The target is a VOC domain-containing protein.

Target sequence: MQLNQVMVYVGNIETSVHFYQSLGLVPIVQSPEYVRFVVPGNRATFSVHLTDKVARSGTVIYFESDNLDEWVEQLKQKGILPPNAKPEMQPWLWREVHLTDPDGNLLCLYHAGENRLNPPWRIKDIVI

Starting minibinder sequence: SRVIVRHNLPMSPKVARRLKKRLKKLLKEGRAKGLSEEEITALFKQAALDLMEEVIGSDDPELAKDKKNMKRFKELQKKPLPLNMNVEFEDN

Computed backbone of the complex, before any changes:
Amino acid sequence: MQLNQVMVYVGNIETSVHFYQSLGLVPIVQSPEYVRFVVPGNRATFSVHLTDKVARSGTVIYFESDNLDEWVEQLKQKGILPPNAKPEMQPWLWREVHLTDPDGNLLCLYHAGENRLNPPWRIKDIVI
Amino acid sequence: SRVIVRHNLPMSPKVARRLKKRLKKLLKEGRAKGLSEEEITALFKQAALDLMEEVIGSDDPELAKDKKNMKRFKELQKKPLPLNMNVEFEDN
Repeated sequence: MQLNQVMVYVGNIETSVHFYQSLGLVPIVQSPEYVRFVVPGNRATFSVHLTDKVARSGTVIYFESDNLDEWVEQLKQKGILPPNAKPEMQPWLWREVHLTDPDGNLLCLYHAGENRLNPPWRIKDIVI
Repeated sequence: SRVIVRHNLPMSPKVARRLKKRLKKLLKEGRAKGLSEEEITALFKQAALDLMEEVIGSDDPELAKDKKNMKRFKELQKKPLPLNMNVEFEDN
């Protein structure tokens, strides 16, 4: 199996399309109540679905970039991130910038490289 | 019988061999004393924590990478990443 599609609820389709396009996502399916995006260069998709009421969620959606510093600077110039935003190194060896979309959906822009799949504390077995 | 110890403590192959040797000894001695599986599991967890502190306190340059990773792991234990160890005792 593959985990390759995430959907979030939004209160305004046009506002959300502008926001996610500013992140670099490209619409591939669009209707008055639903938009599906692709991230250029990969097969994963992301979608927004119109709702009357956006509920709070503790779910965080992660977008990785090999060029995180450049991406963050571009988003600062677009006003998506505050002027003092910068990637912060976490104890789990990921560099992260946290933000929200217009509806308060939690997002993280990050770079982990090999530490995504193979951190020093990756689960391992001893057989005795 | 086979015992499988699944854990998240960061370690090089050298340190992993040291842990394995200690766990084998603890298993043998614990079974000889009639310890329960829960008691042996507790001894295994403590042995892993003890080895971590020994590595962190070492000045051996061959352990420098393990020391760095274990210090980071110890910091994560104060936050959302606890030591996780599951032991499966398989008969025959």

Nothing here was measured: every structure and every outcome is a computational prediction.

Step 1 makes three substitutions in the starting binder, our initial reference: V3L, N69E and L81A. V3 pairs with target I128 through the backbone and rests against it, while N69 touches target P120 and L81 target W121. The combination is predicted to impair binding and is dropped. No reliable bound arrangement emerges, so contacts cannot tell us which change is responsible.

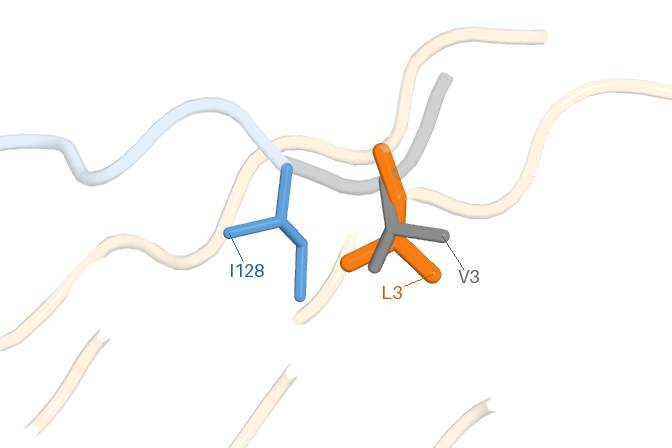
V3L beside target I128, with the old side chain in gray, the new one in orange and the target in blue. In every panel, a dashed line is a polar contact in that particular model; the text follows the consensus of the predictions, so the two can differ.

Step 2, R72A, shortens an arginine in the binder's third helix that lies against target P91, L93 and W121. The change is predicted to be neutral, and the reference stands. Alanine only grazes target W121, which suggests that the arginine's contacts bring little net benefit.

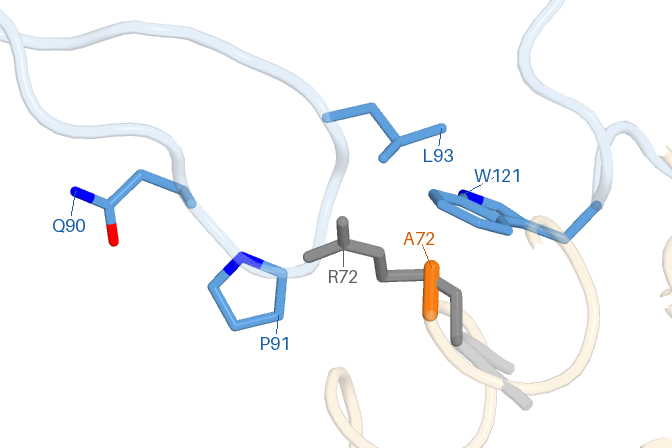
R72A with target P91, L93 and W121.

Step 3 is I4L, in the binder's first strand, where isoleucine touches target D125. Predicted affinity is about the same, and I4 stays. Leucine makes the same contact, so the position of the side chain's branch seems unimportant here.

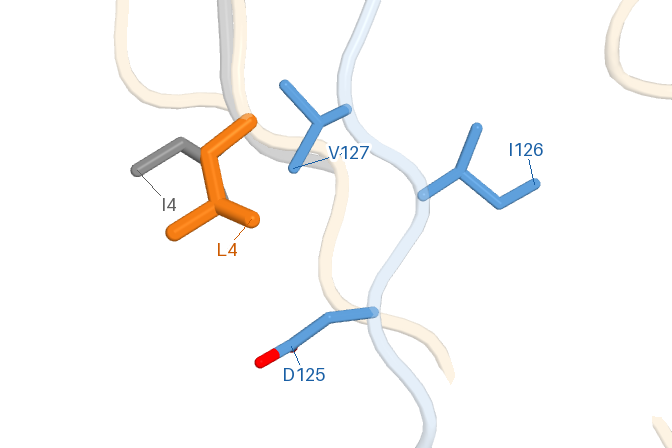
I4L alongside target D125, I126 and V127.

Step 4, R72L, returns to the arginine that meets target P91, L93 and W121. The substitution is predicted to be tolerated, and is not adopted. Leucine still reaches target L93 and W121 but, like alanine, changes little, implying that packing from this position is dispensable.

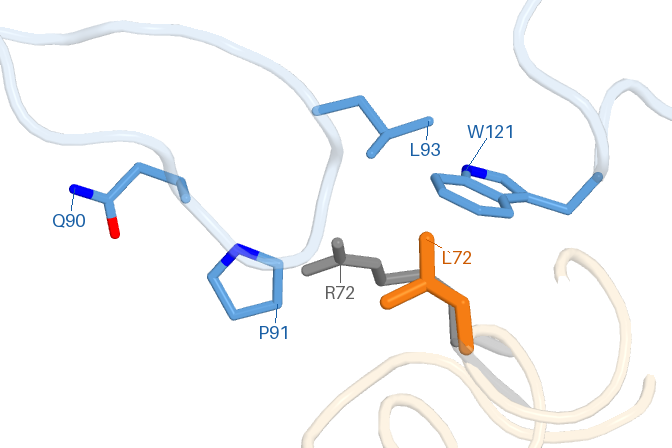
R72L with target P91, L93 and W121.

Step 5 combines L76M and P80Y in the third helix. L76 touches target P91 and W121, whereas P80 has no lasting contact. The pair is predicted to improve binding and becomes the reference. M76 keeps both of leucine's partners and adds target W92, while Y80 settles against target P91 and W92. A flexible methionine and a flat aromatic ring plausibly suit these proline and tryptophan rings, though neither substitution can be credited alone.

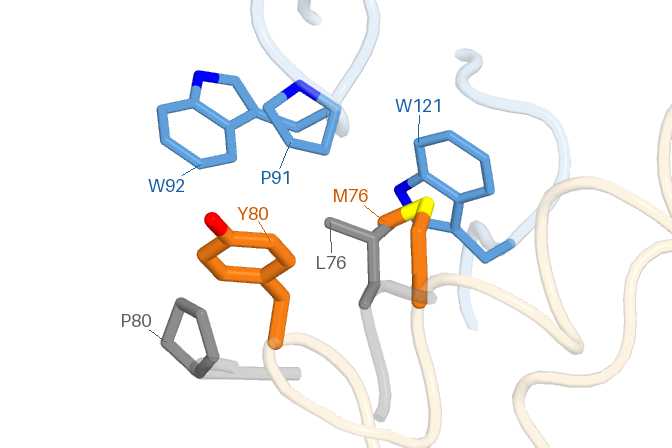
L76M and P80Y with target P91, W92 and W121.

Step 6 introduces V3I, N8A and L9Y. V3 pairs with and leans on target I128; in the loop after the strand, N8 brushes target W121 and K124, and the L9 backbone hydrogen-bonds to target K124. Predicted binding hardly moves, so the reference is retained. Both backbone links survive and A8 makes only glancing contacts, while L27, Y80 and L81 lose touch with target I128, W92 and W121, respectively. The preserved backbone bonding may be why these losses are tolerated.

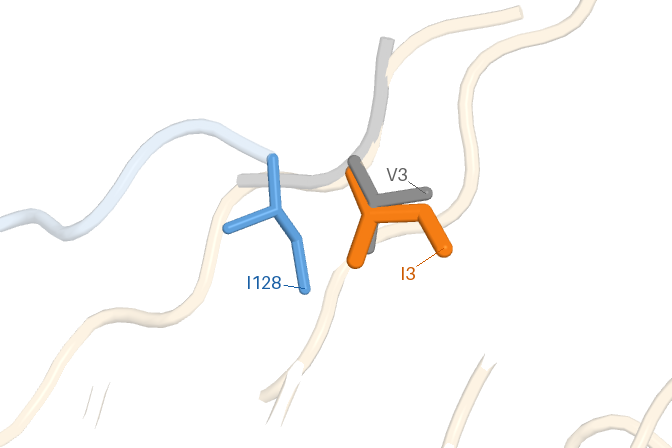
V3I next to target I128.

Step 7 brings together H7N, R72A and E88R. H7 pairs with the backbone of target K124 and contacts target K124 and I126. R72 touches target L93 and W121, and E88, in the second strand, has no persistent target partner. Predicted affinity is higher, and all three substitutions are carried forward. N7 keeps the backbone bond without histidine's packing, N8 now rests on target W121, A72 skims the arginine's former partners, and R88 stays uninvolved. Since R72A alone was neutral earlier, the gain may come from a better fit at position 7 or from the altered charge, but neither is isolated.

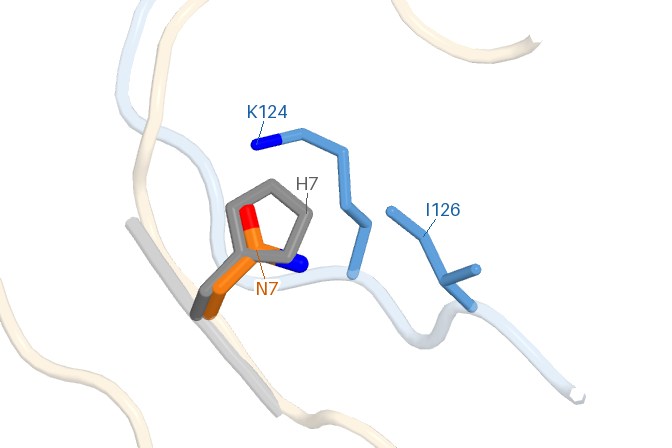
H7N with target K124 and I126.

Step 8 installs tyrosines through I4Y, N7Y and L81Y. I4 touches target D125, N7 pairs with target K124, and L81 touches target W121. This set is predicted to be severely damaging and is discarded. The complex can no longer be modelled with confidence. Bulky rings might crowd the paired strands, but there are no dependable contacts to confirm this.

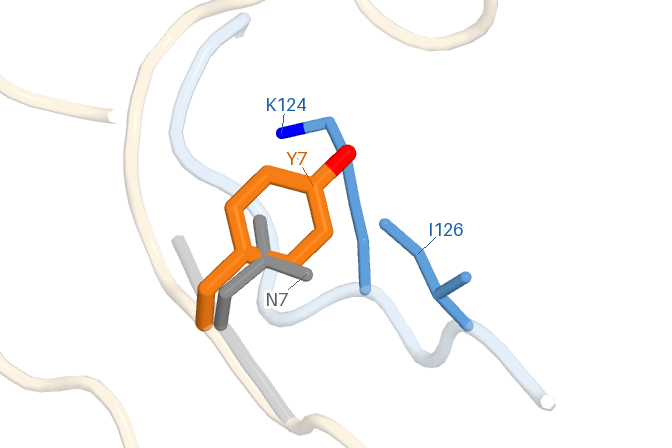
N7Y with target K124 and I126.

Step 9, M52Q, alters a residue of the second helix that has no stable contact with the target. It is predicted to be beneficial, giving a new reference. Glutamine does not engage the target either, but binder M11 gains a contact with target K124. The effect is presumably indirect, perhaps a small adjustment of the binder's fold around a more polar residue; the contacts do not establish the cause.

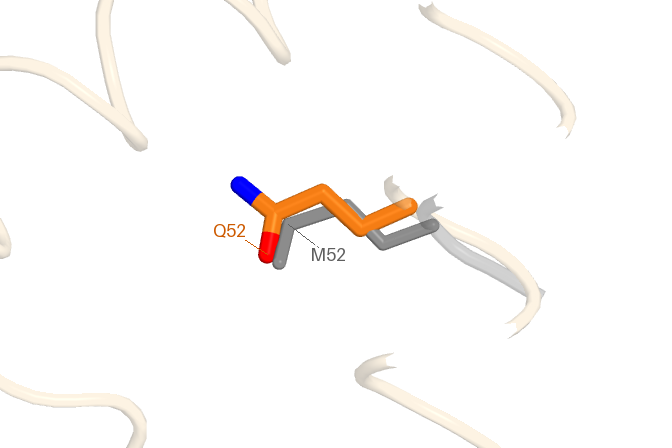
M52Q, with no target residue near enough to be drawn.

Step 10 pairs N7P with M11A. N7 bonds to the backbone of target K124, and the loop residue M11 lies against target K124 and I126. Predicted binding is far weaker, and neither change is kept. P7 touches target I126 but loses the backbone bond, and A11 makes only faint contact. R6, N8 and A72 also part from target I123, W121 and L93, respectively. Proline has no amide hydrogen and fits strands poorly, so disrupted pairing is a likely cause, alongside the loss of methionine's packing.

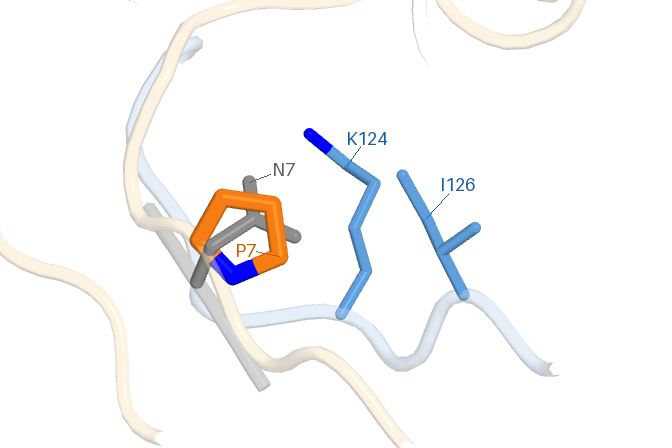
N7P with target K124 and I126.

Step 11 combines N7L with two reversions, Q52M and A72R. Beforehand, N7 pairs with target K124, Q52 is off the interface, and A72 touches target L93. The result is predicted to be strongly deleterious, so the reference holds. L7 keeps the backbone bond and adds target I126, R72 meets target L93, and binder P10 replaces N8 against target W121. These contacts do not account for so large a drop, although undoing the favorable M52Q probably contributes.

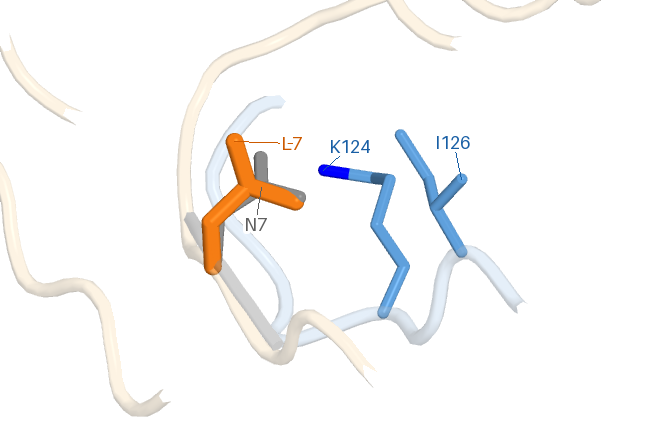
N7L with target K124 and I126.

Step 12 makes V5Y and M76F. V5 pairs with the backbone of target I126, and M76 spans target P91, W92 and W121. Predicted affinity is much lower, and the pair is set aside. Y5 keeps its backbone bond and adds packing on target I126, but F76 reaches only target W92. M11 loses target K124 and I126, and K20 loses target I128. The tyrosine may displace its neighbors, while a rigid phenylalanine may follow the surface less well than methionine.

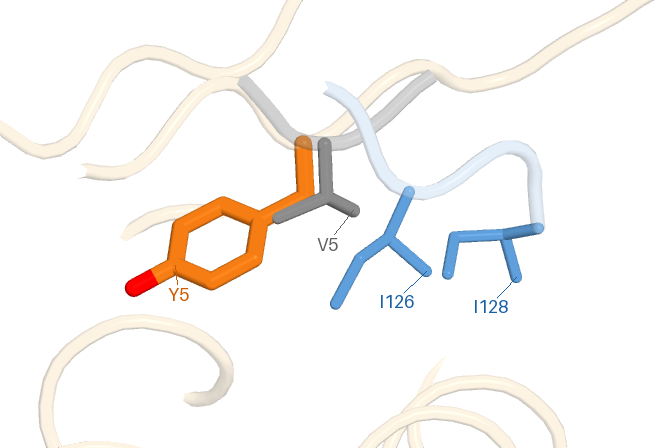
V5Y with target I126 and I128.

Step 13 changes the first helix with K20T and L27Y. Both original residues touch target I128, and K20 also hydrogen-bonds to the backbone of target V127. The substitutions are predicted to be neutral and are not retained. T20 keeps the packing but not the hydrogen bond, Y27 scarcely reaches target I128, and M11 slips off target I126. The lysine's bond appears expendable, perhaps because water can replace it.

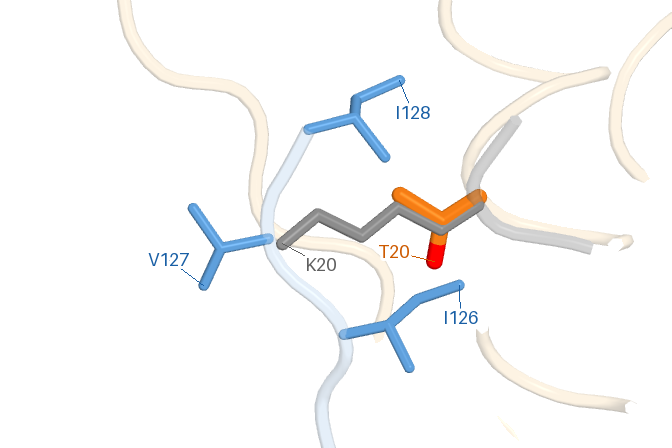
K20T with target I126, V127 and I128.

Step 14 tries N7W, at the residue paired with target K124, and F73V, at a third-helix residue lying on target W121. Together they are predicted to impair binding greatly, and the reference is unchanged. No trustworthy placement of the binder results. Crowding at position 7 and lost aromatic packing at position 73 are both plausible, but cannot be separated.

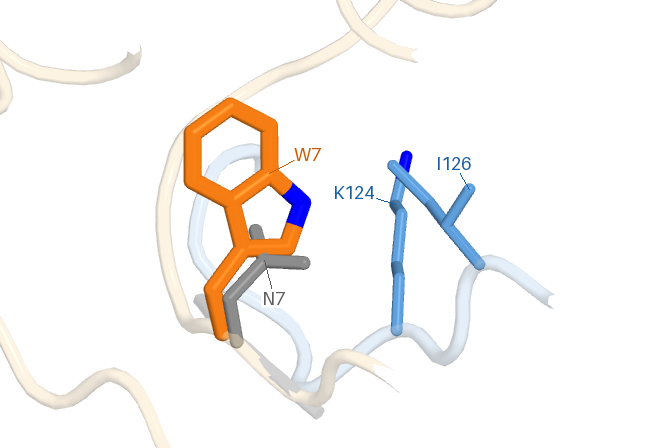
N7W with target K124 and I126.

Step 15, K20M, replaces the lysine that bonds to the backbone of target V127 and touches target I128. Predicted affinity stays level, and K20 remains. Methionine gives up the hydrogen bond and lies against target I126 and I128, while M11 loses target I126. As with threonine, nonpolar contact seems to be enough here.

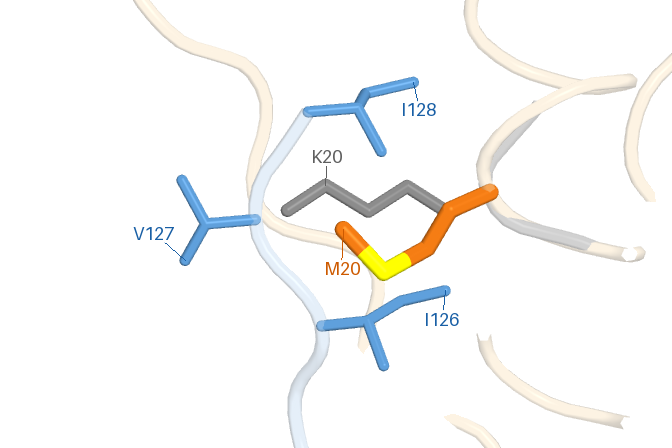
K20M with target I126, V127 and I128.

Step 16 is N69V, at a third-helix asparagine resting on target P120. It is predicted to be damaging and is rejected. Valine still touches target P120, though A72 loses target L93. A side chain branched so close to the backbone may shift the helix, or the site may prefer a polar amide.

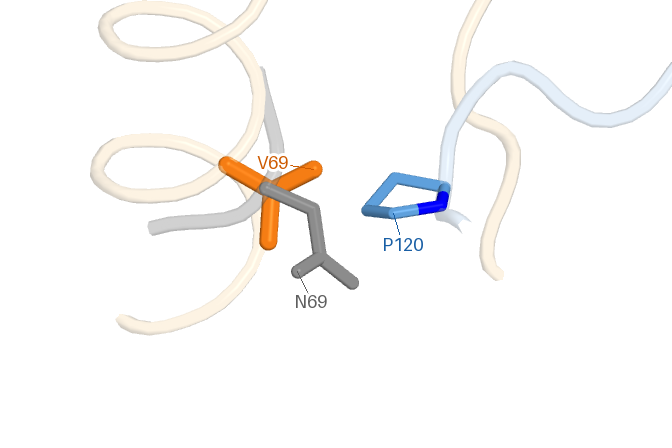
N69V beside target P120.

Step 17 joins A72L and Y80F. A72 touches target L93, and Y80 covers target P91 and W92. Predicted binding weakens sharply, so both original residues stay. L72 keeps target L93, but F80 holds only target W92, and M11 loses target K124. Leucine at position 72 was tolerated earlier, which casts suspicion on the missing tyrosine hydroxyl. That was in a different background, however, so the inference is tentative.

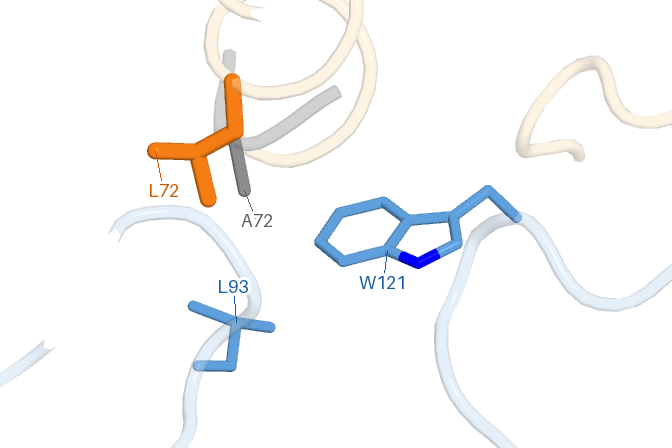
A72L with target L93 and W121.

Step 18 applies V5A and N7R to the residues that pair with target I126 and K124, respectively. Predicted affinity is lower, and the reference stands. Both backbone bonds persist and R7 adds packing on target K124, yet the following loop loosens: N8 leaves target W121, and both the L9 hydrogen bond and the M11 contact with target K124 disappear. A long, positive side chain beside a lysine could unsettle this loop, and alanine may support the strand less well than valine.

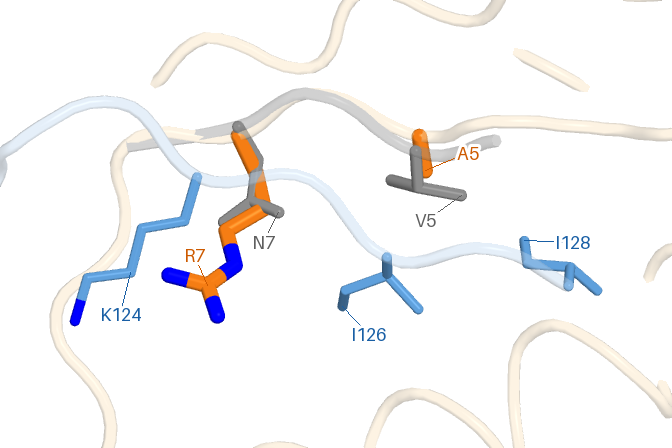
V5A and N7R with target K124, I126 and I128.

Step 19, Y80W, enlarges the ring that sits against target P91 and W92. The exchange is predicted to be tolerated, without a gain, so Y80 is kept. Tryptophan preserves both contacts, consistent with a site that accepts an aromatic side chain reaching farther than phenylalanine or bearing a polar group.

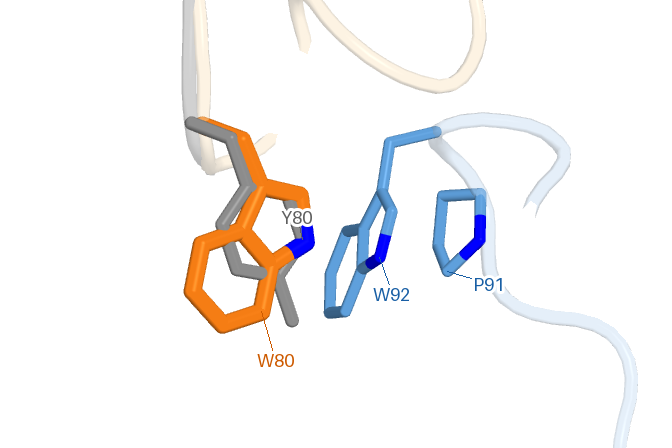
Y80W with target P91 and W92.

The best design overall is the reference set in step 9, carrying H7N, M52Q, R72A, L76M, P80Y and E88R. Its predicted binding is far stronger than that of the starting design, and its interface is modelled with confidence.

Final sequence: SRVIVRNNLPMSPKVARRLKKRLKKLLKEGRAKGLSEEEITALFKQAALDLQEEVIGSDDPELAKDKKNMKAFKEMQKKYLPLNMNVRFEDN

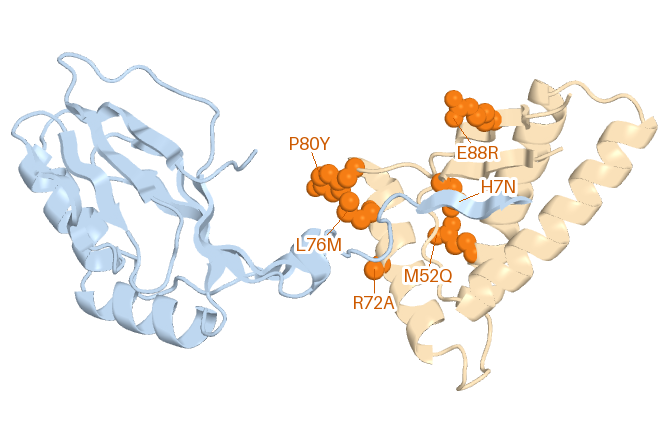
The whole final complex, with the target in pale blue, the binder in pale orange and the side chains that differ from the start as orange spheres.

For this target, the predictions favor a binder that pairs a strand with the target's C-terminal strand. Binder V3, V5 and N7 make backbone hydrogen bonds to target I128, I126 and K124, supported by the L9 backbone, packing from M11, and a salt bridge between R6 and target D125. Valine at position 5 and a compact, polar asparagine at position 7 are preferred: every design replacing either fares worse, although each also carries other substitutions. Binder L19 packs against target I126, and K20, K24, L27 and F44 surround target I128, with some freedom at positions 20 and 27.

They also favor covering the target's proline- and tryptophan-rich loops with the third helix. This means asparagine at 69 against target P120, phenylalanine at 73 against target W121, flexible methionine at 76 across target P91, W92 and W121, and tyrosine or tryptophan at 80. Alanine suffices at 72, and glutamine is preferred to methionine at 52, away from the interface.

The predictions argue against valine at 69 and, less certainly because the changes came in combinations, against proline or larger side chains at 7, tyrosine or alanine at 5, phenylalanine at 76 or 80, and trimming the side chains at 11, 73 or 81.